Student: The target, an archaeal ATPase, ends in a phenylalanine on a loop, just beyond an otherwise helical site. Here are the sequences.

Target: MSLHEFDALIDRMQLAFEYAANLGQYSEAAKILYQMNDHLPDDLQLSLEELENESSVRPFISEYQYKIRSAIVEYRQRLMNF

Starting binder: NSKIDKLSKEQKKELKKVLEKVFDAIESVENSIDTVFSIIRALAALGAELYKPIIEELNKIIEKLLDIKDKLHEIIEELTA

Predicted starting complex, target first:
């Protein structure tokens, strides 16, 4: 899976998570986060306890998206080197 | 091996400008997505059931913005293939 394909997957999962969480559907929101977490490298994964709480979960999604977008910026710099 | 290797030095310079504009467009789309999410969160905090139809329409807007972001990345891949 390319970096851009992975970014697109996480973006779609975030959309589904935000919808469920904003409507108070926390069981569905947690299920989406377990799926997102499984796509992360082991050293970046949250524990199951952390995933069960919305207040720990929203900052996690934001931080993970930031890391992916930062990796894409670095790839962009390499792509422009010609 | 790539289309870029066939370009003159001046053509490579112009292609870099085009790529920068496409990346700028991607960043603008990302900023719009972030803004729409913040609007949705504010509406949900005010009253998720009261504003549910508006929240649903805003979610559809994010879906469209994500589709645009995907297409812009496809353009990057095509330009640099």
């Amino acid at each position: 899976m390319s970096l851009h394909e992975f970014d697109a997957l996480i973006d779609r999962m975030q959309l589904a998570f935000e919808y469920a969480a904003n409507l108070g559907q926390y069981s569905e929101a947690a299920k989406i986060l377990y799926q997102m977490n499984d796509h992360l490298p082991d050293d970046l994964q949250l524990s199951l306890e952390e995933l069960e709480n919305e207040s720990s979960v929203r900052p996690f999604i934001s931080e993970y998206q930031y890391k992916i977008r930062s990796a894409i910026v670095e790839y962009r710099q390499r792509l422009m080197n010609f | 091996n790539s289309k870029i290797d066939k370009l003159s030095k001046e053509q490579k310079k112009e292609l870099k400008k085009v790529l920068e504009k496409v990346f700028d467009a991607i960043e603008s789309v990302e900023n719009s997505i972030d803004t729409v999410f913040s609007i949705i969160r504010a509406l949900a905090a005010l009253g998720a059931e009261l504003y549910k139809p508006i929240i649903e329409e805003l979610n559809k807007i994010i879906e469209k913005l994500l589709d645009i972001k995907d297409k812009l990345h496809e353009i990057i891949e095509e330009l640099t293939a």

How does the binder meet that residue?

Tutor: Its I4, K12, L15, K16 and L19 gather around the target's F82, while its second and third helices cover the rest of the site. Every structure and binding effect here is computed, not measured. Mutations are always in the binder, and their contact partners are in the target. Each variant is compared with the reference, the best design so far.

Student: In L15M+L66A, the binder's L15 starts against F82, and L66 against D11 and R12. Is affinity likely to rise or fall?

Tutor: Likely to fall sharply, with no reliable pose. Alanine may leave a gap where leucine covered those side chains, though L15M could also contribute.

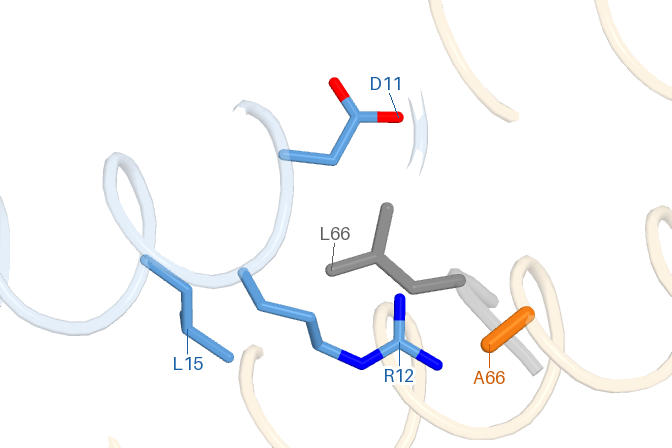
L66A on the earlier pose near D11, R12 and L15, with the old side chain gray, the new orange and target residues blue. Throughout, dashed lines are the polar contacts of just the one model drawn; the text counts only contacts that most of the models share.

Student: Is E14K+E30D better, worse or the same? E14 has no lasting contact, and E30 sits near the like-charged D7.

Tutor: Better, by prediction, so it becomes the reference. K14 still has no steady partner, and D30 now neighbors another acid, D11. The binder's E77 gains a hydrogen bond to H4, while two packing contacts fade. These shifts don't clearly explain the gain.

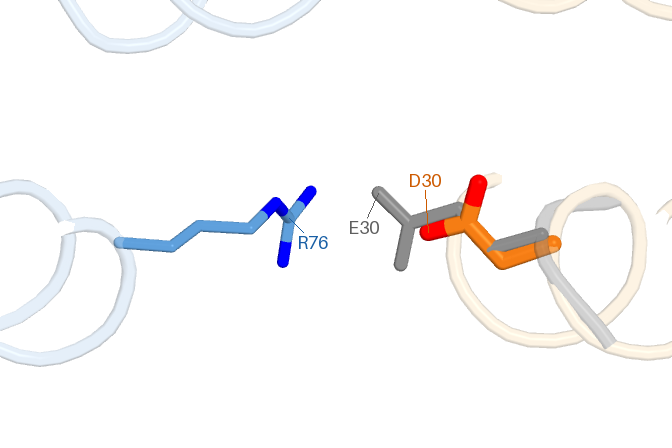
E30D in the new pose, beside the target's R76.

Student: E56 packs against Y19 and hydrogen-bonds to it; K69 forms salt bridges with D7 and D11, near R76. Is E56R+K69E expected to out-bind the reference?

Tutor: No, it is predicted to fall far short, without a dependable pose. Both charges reverse, and glutamate at 69 would probably repel the aspartates that lysine attracts.

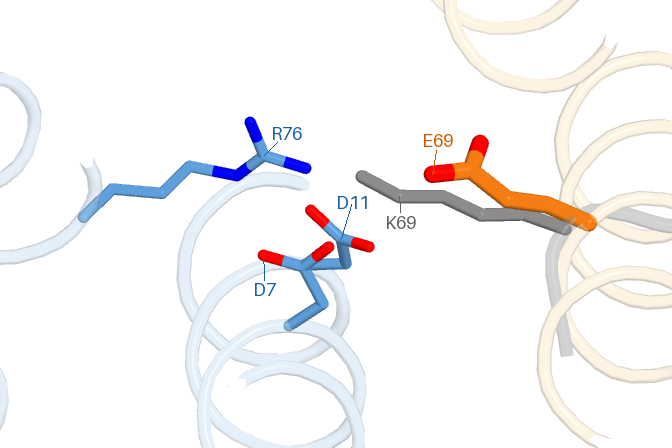
K69E on the earlier pose, with D7, D11 and R76.

Student: Does predicted binding get worse or better with E56R+L66Q, replacing the partner of Y19 and the leucine on D11 and R12?

Tutor: Much worse, most likely; the placement is again uncertain. Arginine cannot accept a hydrogen bond as glutamate does, and glutamine makes a nonpolar contact polar. Either could matter.

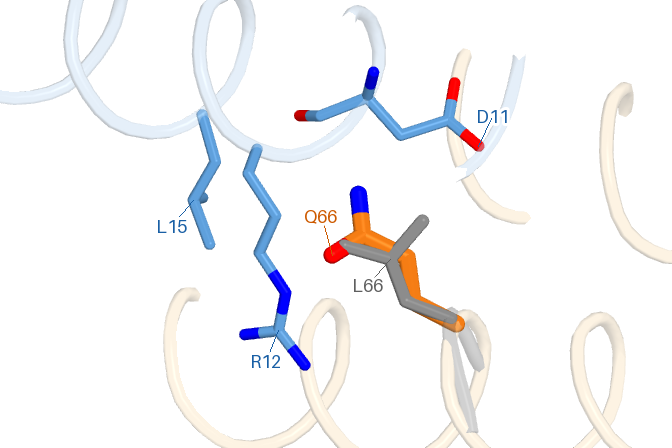
L66Q on the earlier pose, with D11, R12 and L15.

Student: R41Q+L66V changes that leucine and the arginine bridging to E18. Which is predicted to bind more strongly, variant or reference?

Tutor: The reference appears far stronger in the prediction. Q41 finds no steady partner, and V66 only grazes the target's L15. Losing both charge and reach is a plausible cause.

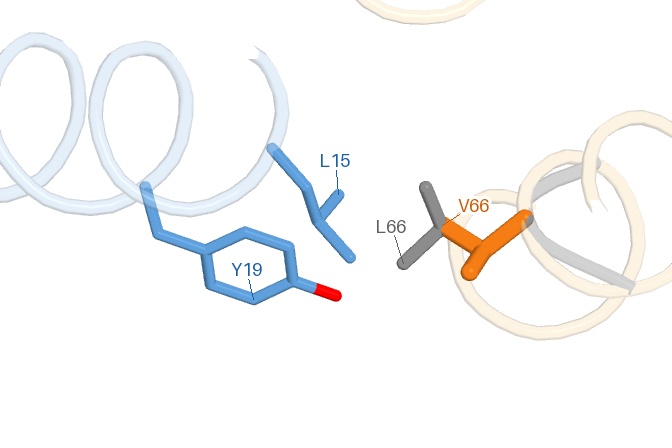
L66V in the new pose, with the target's L15 and Y19.

Student: Is R41M+A48I deleterious? R41 pairs with E18, and A48 brushes N22 and L23.

Tutor: Yes, severely so in the prediction, which settles on no clear pose. Methionine is long but cannot form the salt bridge, and isoleucine might crowd its neighbors.

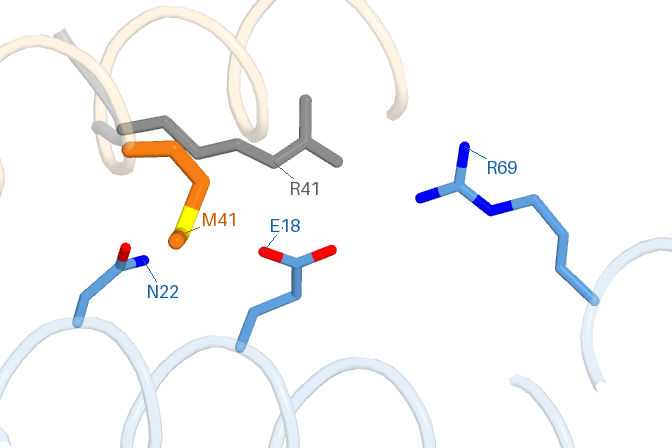
R41M on the earlier pose, with E18, N22 and R69.

Student: Is N59G+I62V expected to gain or lose affinity? N59 lightly touches the target's L15 and Y19, and I62 rests on that same leucine.

Tutor: It is expected to lose a great deal. The contacts hardly change, so they don't explain it. Glycine may destabilize the helix, and both mutations remove bulk.

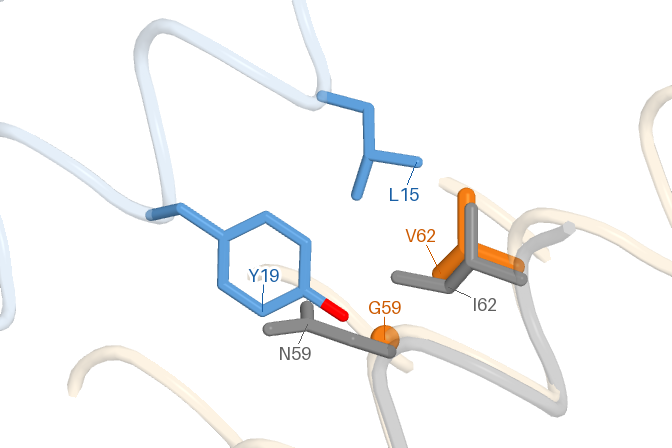
N59G+I62V beside the target's L15 and Y19.

Student: How does F23D+E77D compare? F23 just reaches L3 here, and E77 packs against H4 with a hydrogen bond.

Tutor: Far worse, by prediction, with no trustworthy pose. Aspartate at 23 puts charge in place of a hydrophobic ring, and at 77 it may be too short for H4.

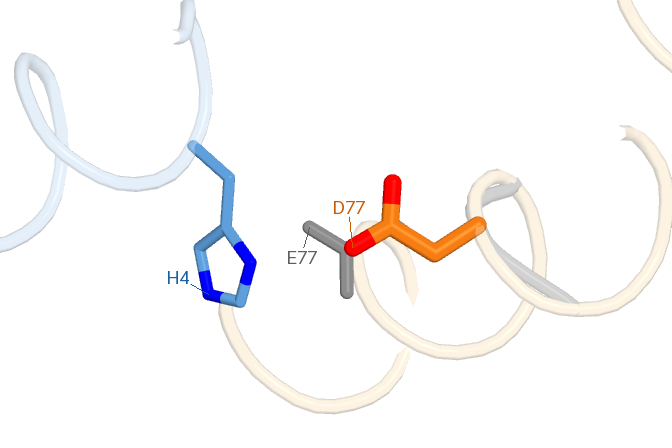
E77D on the earlier pose, beside H4.

Student: Can A44V+E56L+L66V beat the reference? A44 lies against N22, E56 bonds to Y19, and L66 covers D11 and R12.

Tutor: No, the modelled binding falls far short, and the pose is unresolved. Leucine cannot keep the bond to Y19, and valine shortens position 66, but the effects can't be separated.

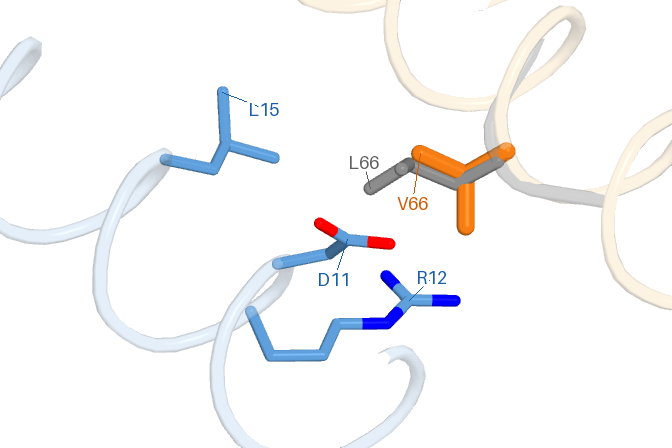
L66V on the earlier pose, with D11, R12 and L15.

Student: What happens to computed binding with I40S+H73V+E74S? I40 skims N22 and E74 skims H4, while H73 packs against L3, H4 and D7, hydrogen-bonding to the last.

Tutor: It most likely gets worse. S40 gains a hydrogen bond to N22 and S74 still skims H4, but V73 keeps only H4. The binder also loses K69's bridge to D7 and E77's bond to H4. Valine probably fills this spot too poorly.

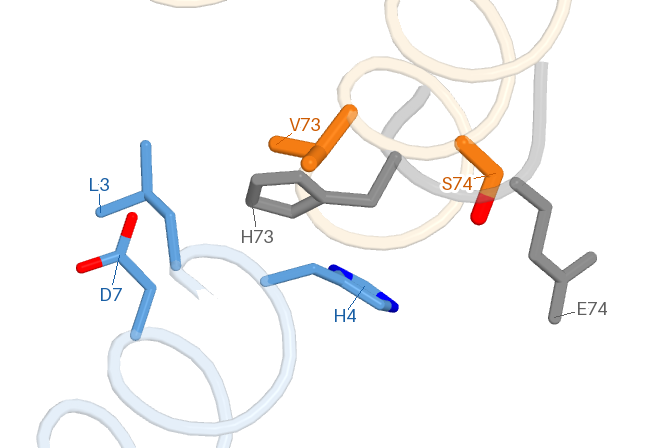
H73V+E74S with L3, H4 and D7.

Student: How does I26E+R41Q+A44T rank? I26 grazes R76, R41 pairs with E18, and A44 meets N22.

Tutor: The reference is predicted to bind far more strongly. E26 gains a salt bridge to R76, and Q41 rests on N22, which T44 leaves. The E18 bridge and E56's bond to Y19 are gone, and the new contacts apparently can't compensate.

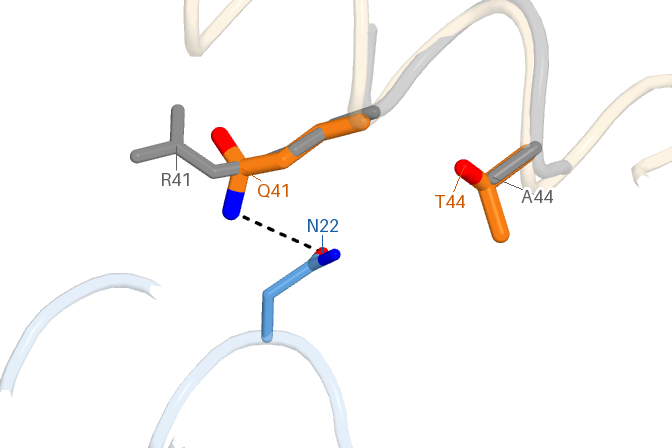
R41Q+A44T in the new pose, near N22.

Student: Is F37N+K69N+H73Q harmful? F37 covers the target's Q14, L15 and E18, K69 bridges to D7 and D11, and H73 contacts L3, H4 and D7.

Tutor: Yes, it is expected to be very harmful, and no convincing pose emerges. Two rings and a positive charge give way to neutral amides, probably weakening several anchors together.

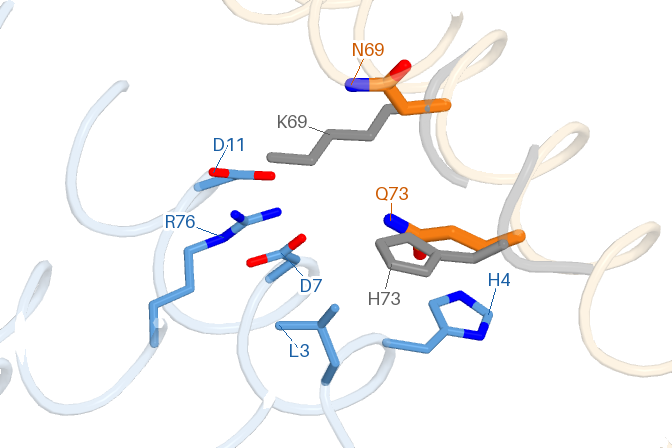
K69N+H73Q on the earlier pose, with L3, H4, D7, D11 and R76.

Student: Would N59F+E63Q+H73W gain or lose predicted affinity? N59 brushes the target's L15 and Y19, E63 brushes its R12 and L15, and H73 sits on L3, H4 and D7.

Tutor: It is likely to gain, and becomes the reference. F59 packs against the target's L15, E18 and Y19, while Q63 stays marginal. W73 contacts L3, H4, I72 and Y75 and keeps the hydrogen bond to D7. The larger rings plausibly fill spare room, tryptophan still offering a ring NH, though no mutation is isolated.

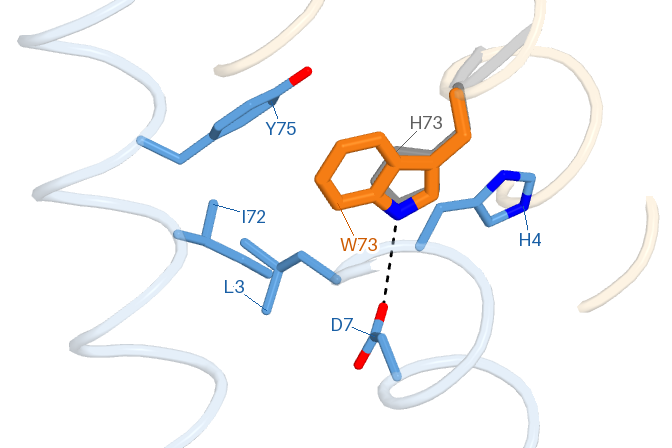
H73W in the new pose, with L3, H4, D7, I72 and Y75.

Student: Is F23M+K52S better, worse or the same? F23 now nestles among I72, Y75, R76, L79 and M80, and K52 grazes L23.

Tutor: Much worse, as modelled. M23 only brushes L3, S52 has no steady partner, and the binder's I4, K12 and L15 leave F82. The ring may hold that whole end in place.

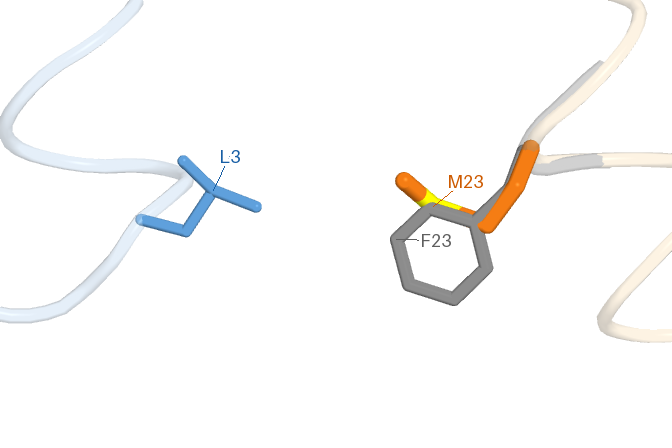
F23M in the new pose, near L3.

Student: Is L19A+E20K+I55L expected to out-bind the reference? L19 packs against M80 and F82, E20 touches M80 and bridges to R76, and I55 rests on L23.

Tutor: No, it is predicted to fall short. A19 and K20 lose their partners, L55 only skims L23, and other contacts with F82 vanish. Alanine is probably too small, and lysine may be repelled by R76.

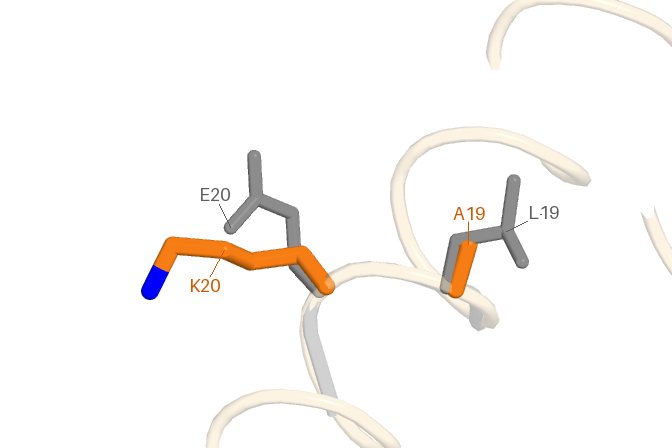
L19A+E20K in the new pose, with no target residue close enough to draw.

Student: Does K16M+F23Q make modelled binding worse or better? K16 packs against M80 and F82 and hydrogen-bonds to their backbone; F23 sits in its patch around Y75.

Tutor: Far worse, most likely. Neither new residue keeps a steady contact, and the cluster on F82 loosens again. Methionine lacks lysine's hydrogen-bonding tip, and glutamine seems a poor substitute for the ring.

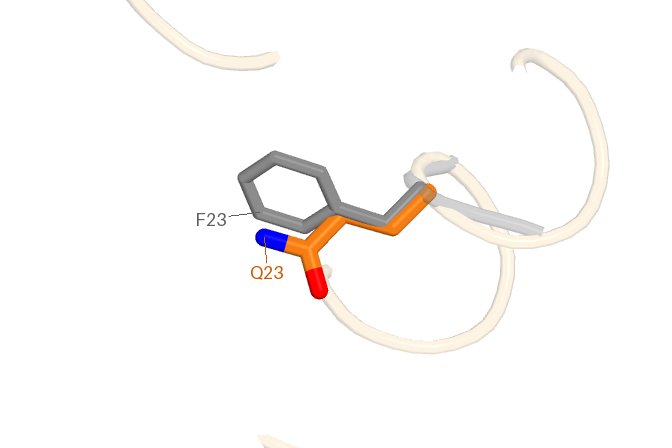
F23Q in the new pose, with no target residue within drawing range.

Student: Which is predicted to be stronger, D24P+Q63N or the reference? D24 bridges to R76, and Q63 grazes the target's L15.

Tutor: Neither; they look equivalent in the prediction, so the reference stays. P24 packs against R76, and both its own position and E20 lose their bridges there. N63 hydrogen-bonds to R12, and the binder's D67 gains a bridge to it, so the changes may cancel.

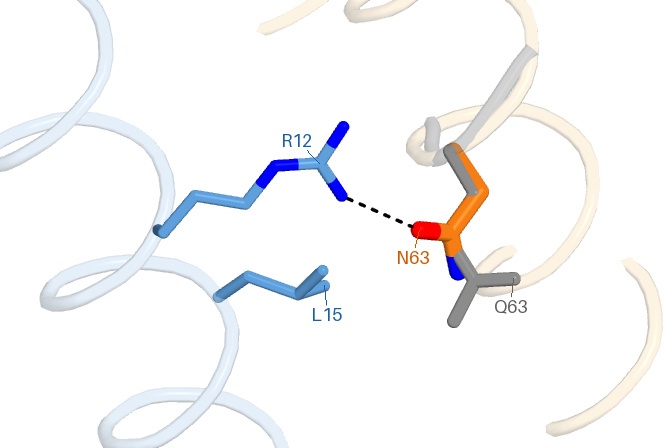
Q63N with the target's R12 and L15.

Student: Which design is best overall?

Tutor: The one carrying E14K+E30D+N59F+E63Q+H73W. It is predicted to bind far better than the start, with a confidently modelled interface.

Final binder: NSKIDKLSKEQKKKLKKVLEKVFDAIESVDNSIDTVFSIIRALAALGAELYKPIIEELFKIIQKLLDIKDKLWEIIEELTA

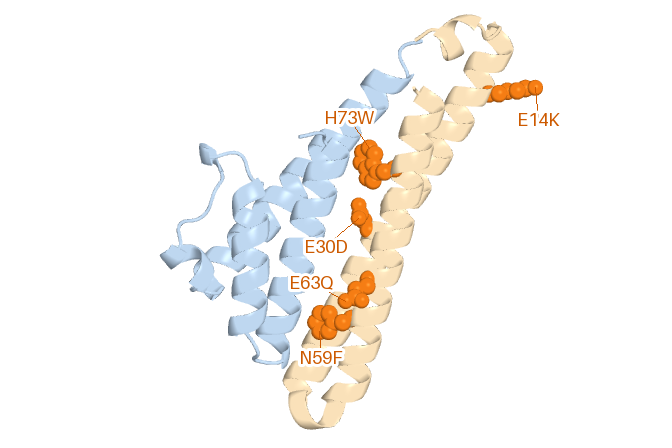
The final complex, target pale blue and binder pale orange, with side chains that differ from the start as orange spheres.

Student: What does this target want from a binder?

Tutor: The predictions favor aromatic rings on its helices: F23 against I72 through M80, F37 and F59 around the target's L15 and E18, and W73 between L3, H4, I72 and Y75. They favor hydrophobic bulk at binder positions 19, 62 and 66, and K16 bonding to the backbone of M80 and F82. Polar partners should match: R41 for E18, K69 for D7 and D11, and glutamates at 56 for Y19 and 77 for H4.

Avoid shrinking the packing residues, replacing the rings with small or polar side chains, or removing or reversing those charges. Positions 24 and 63 appear more tolerant. Because mutations always come in groups, each single-position preference remains an inference.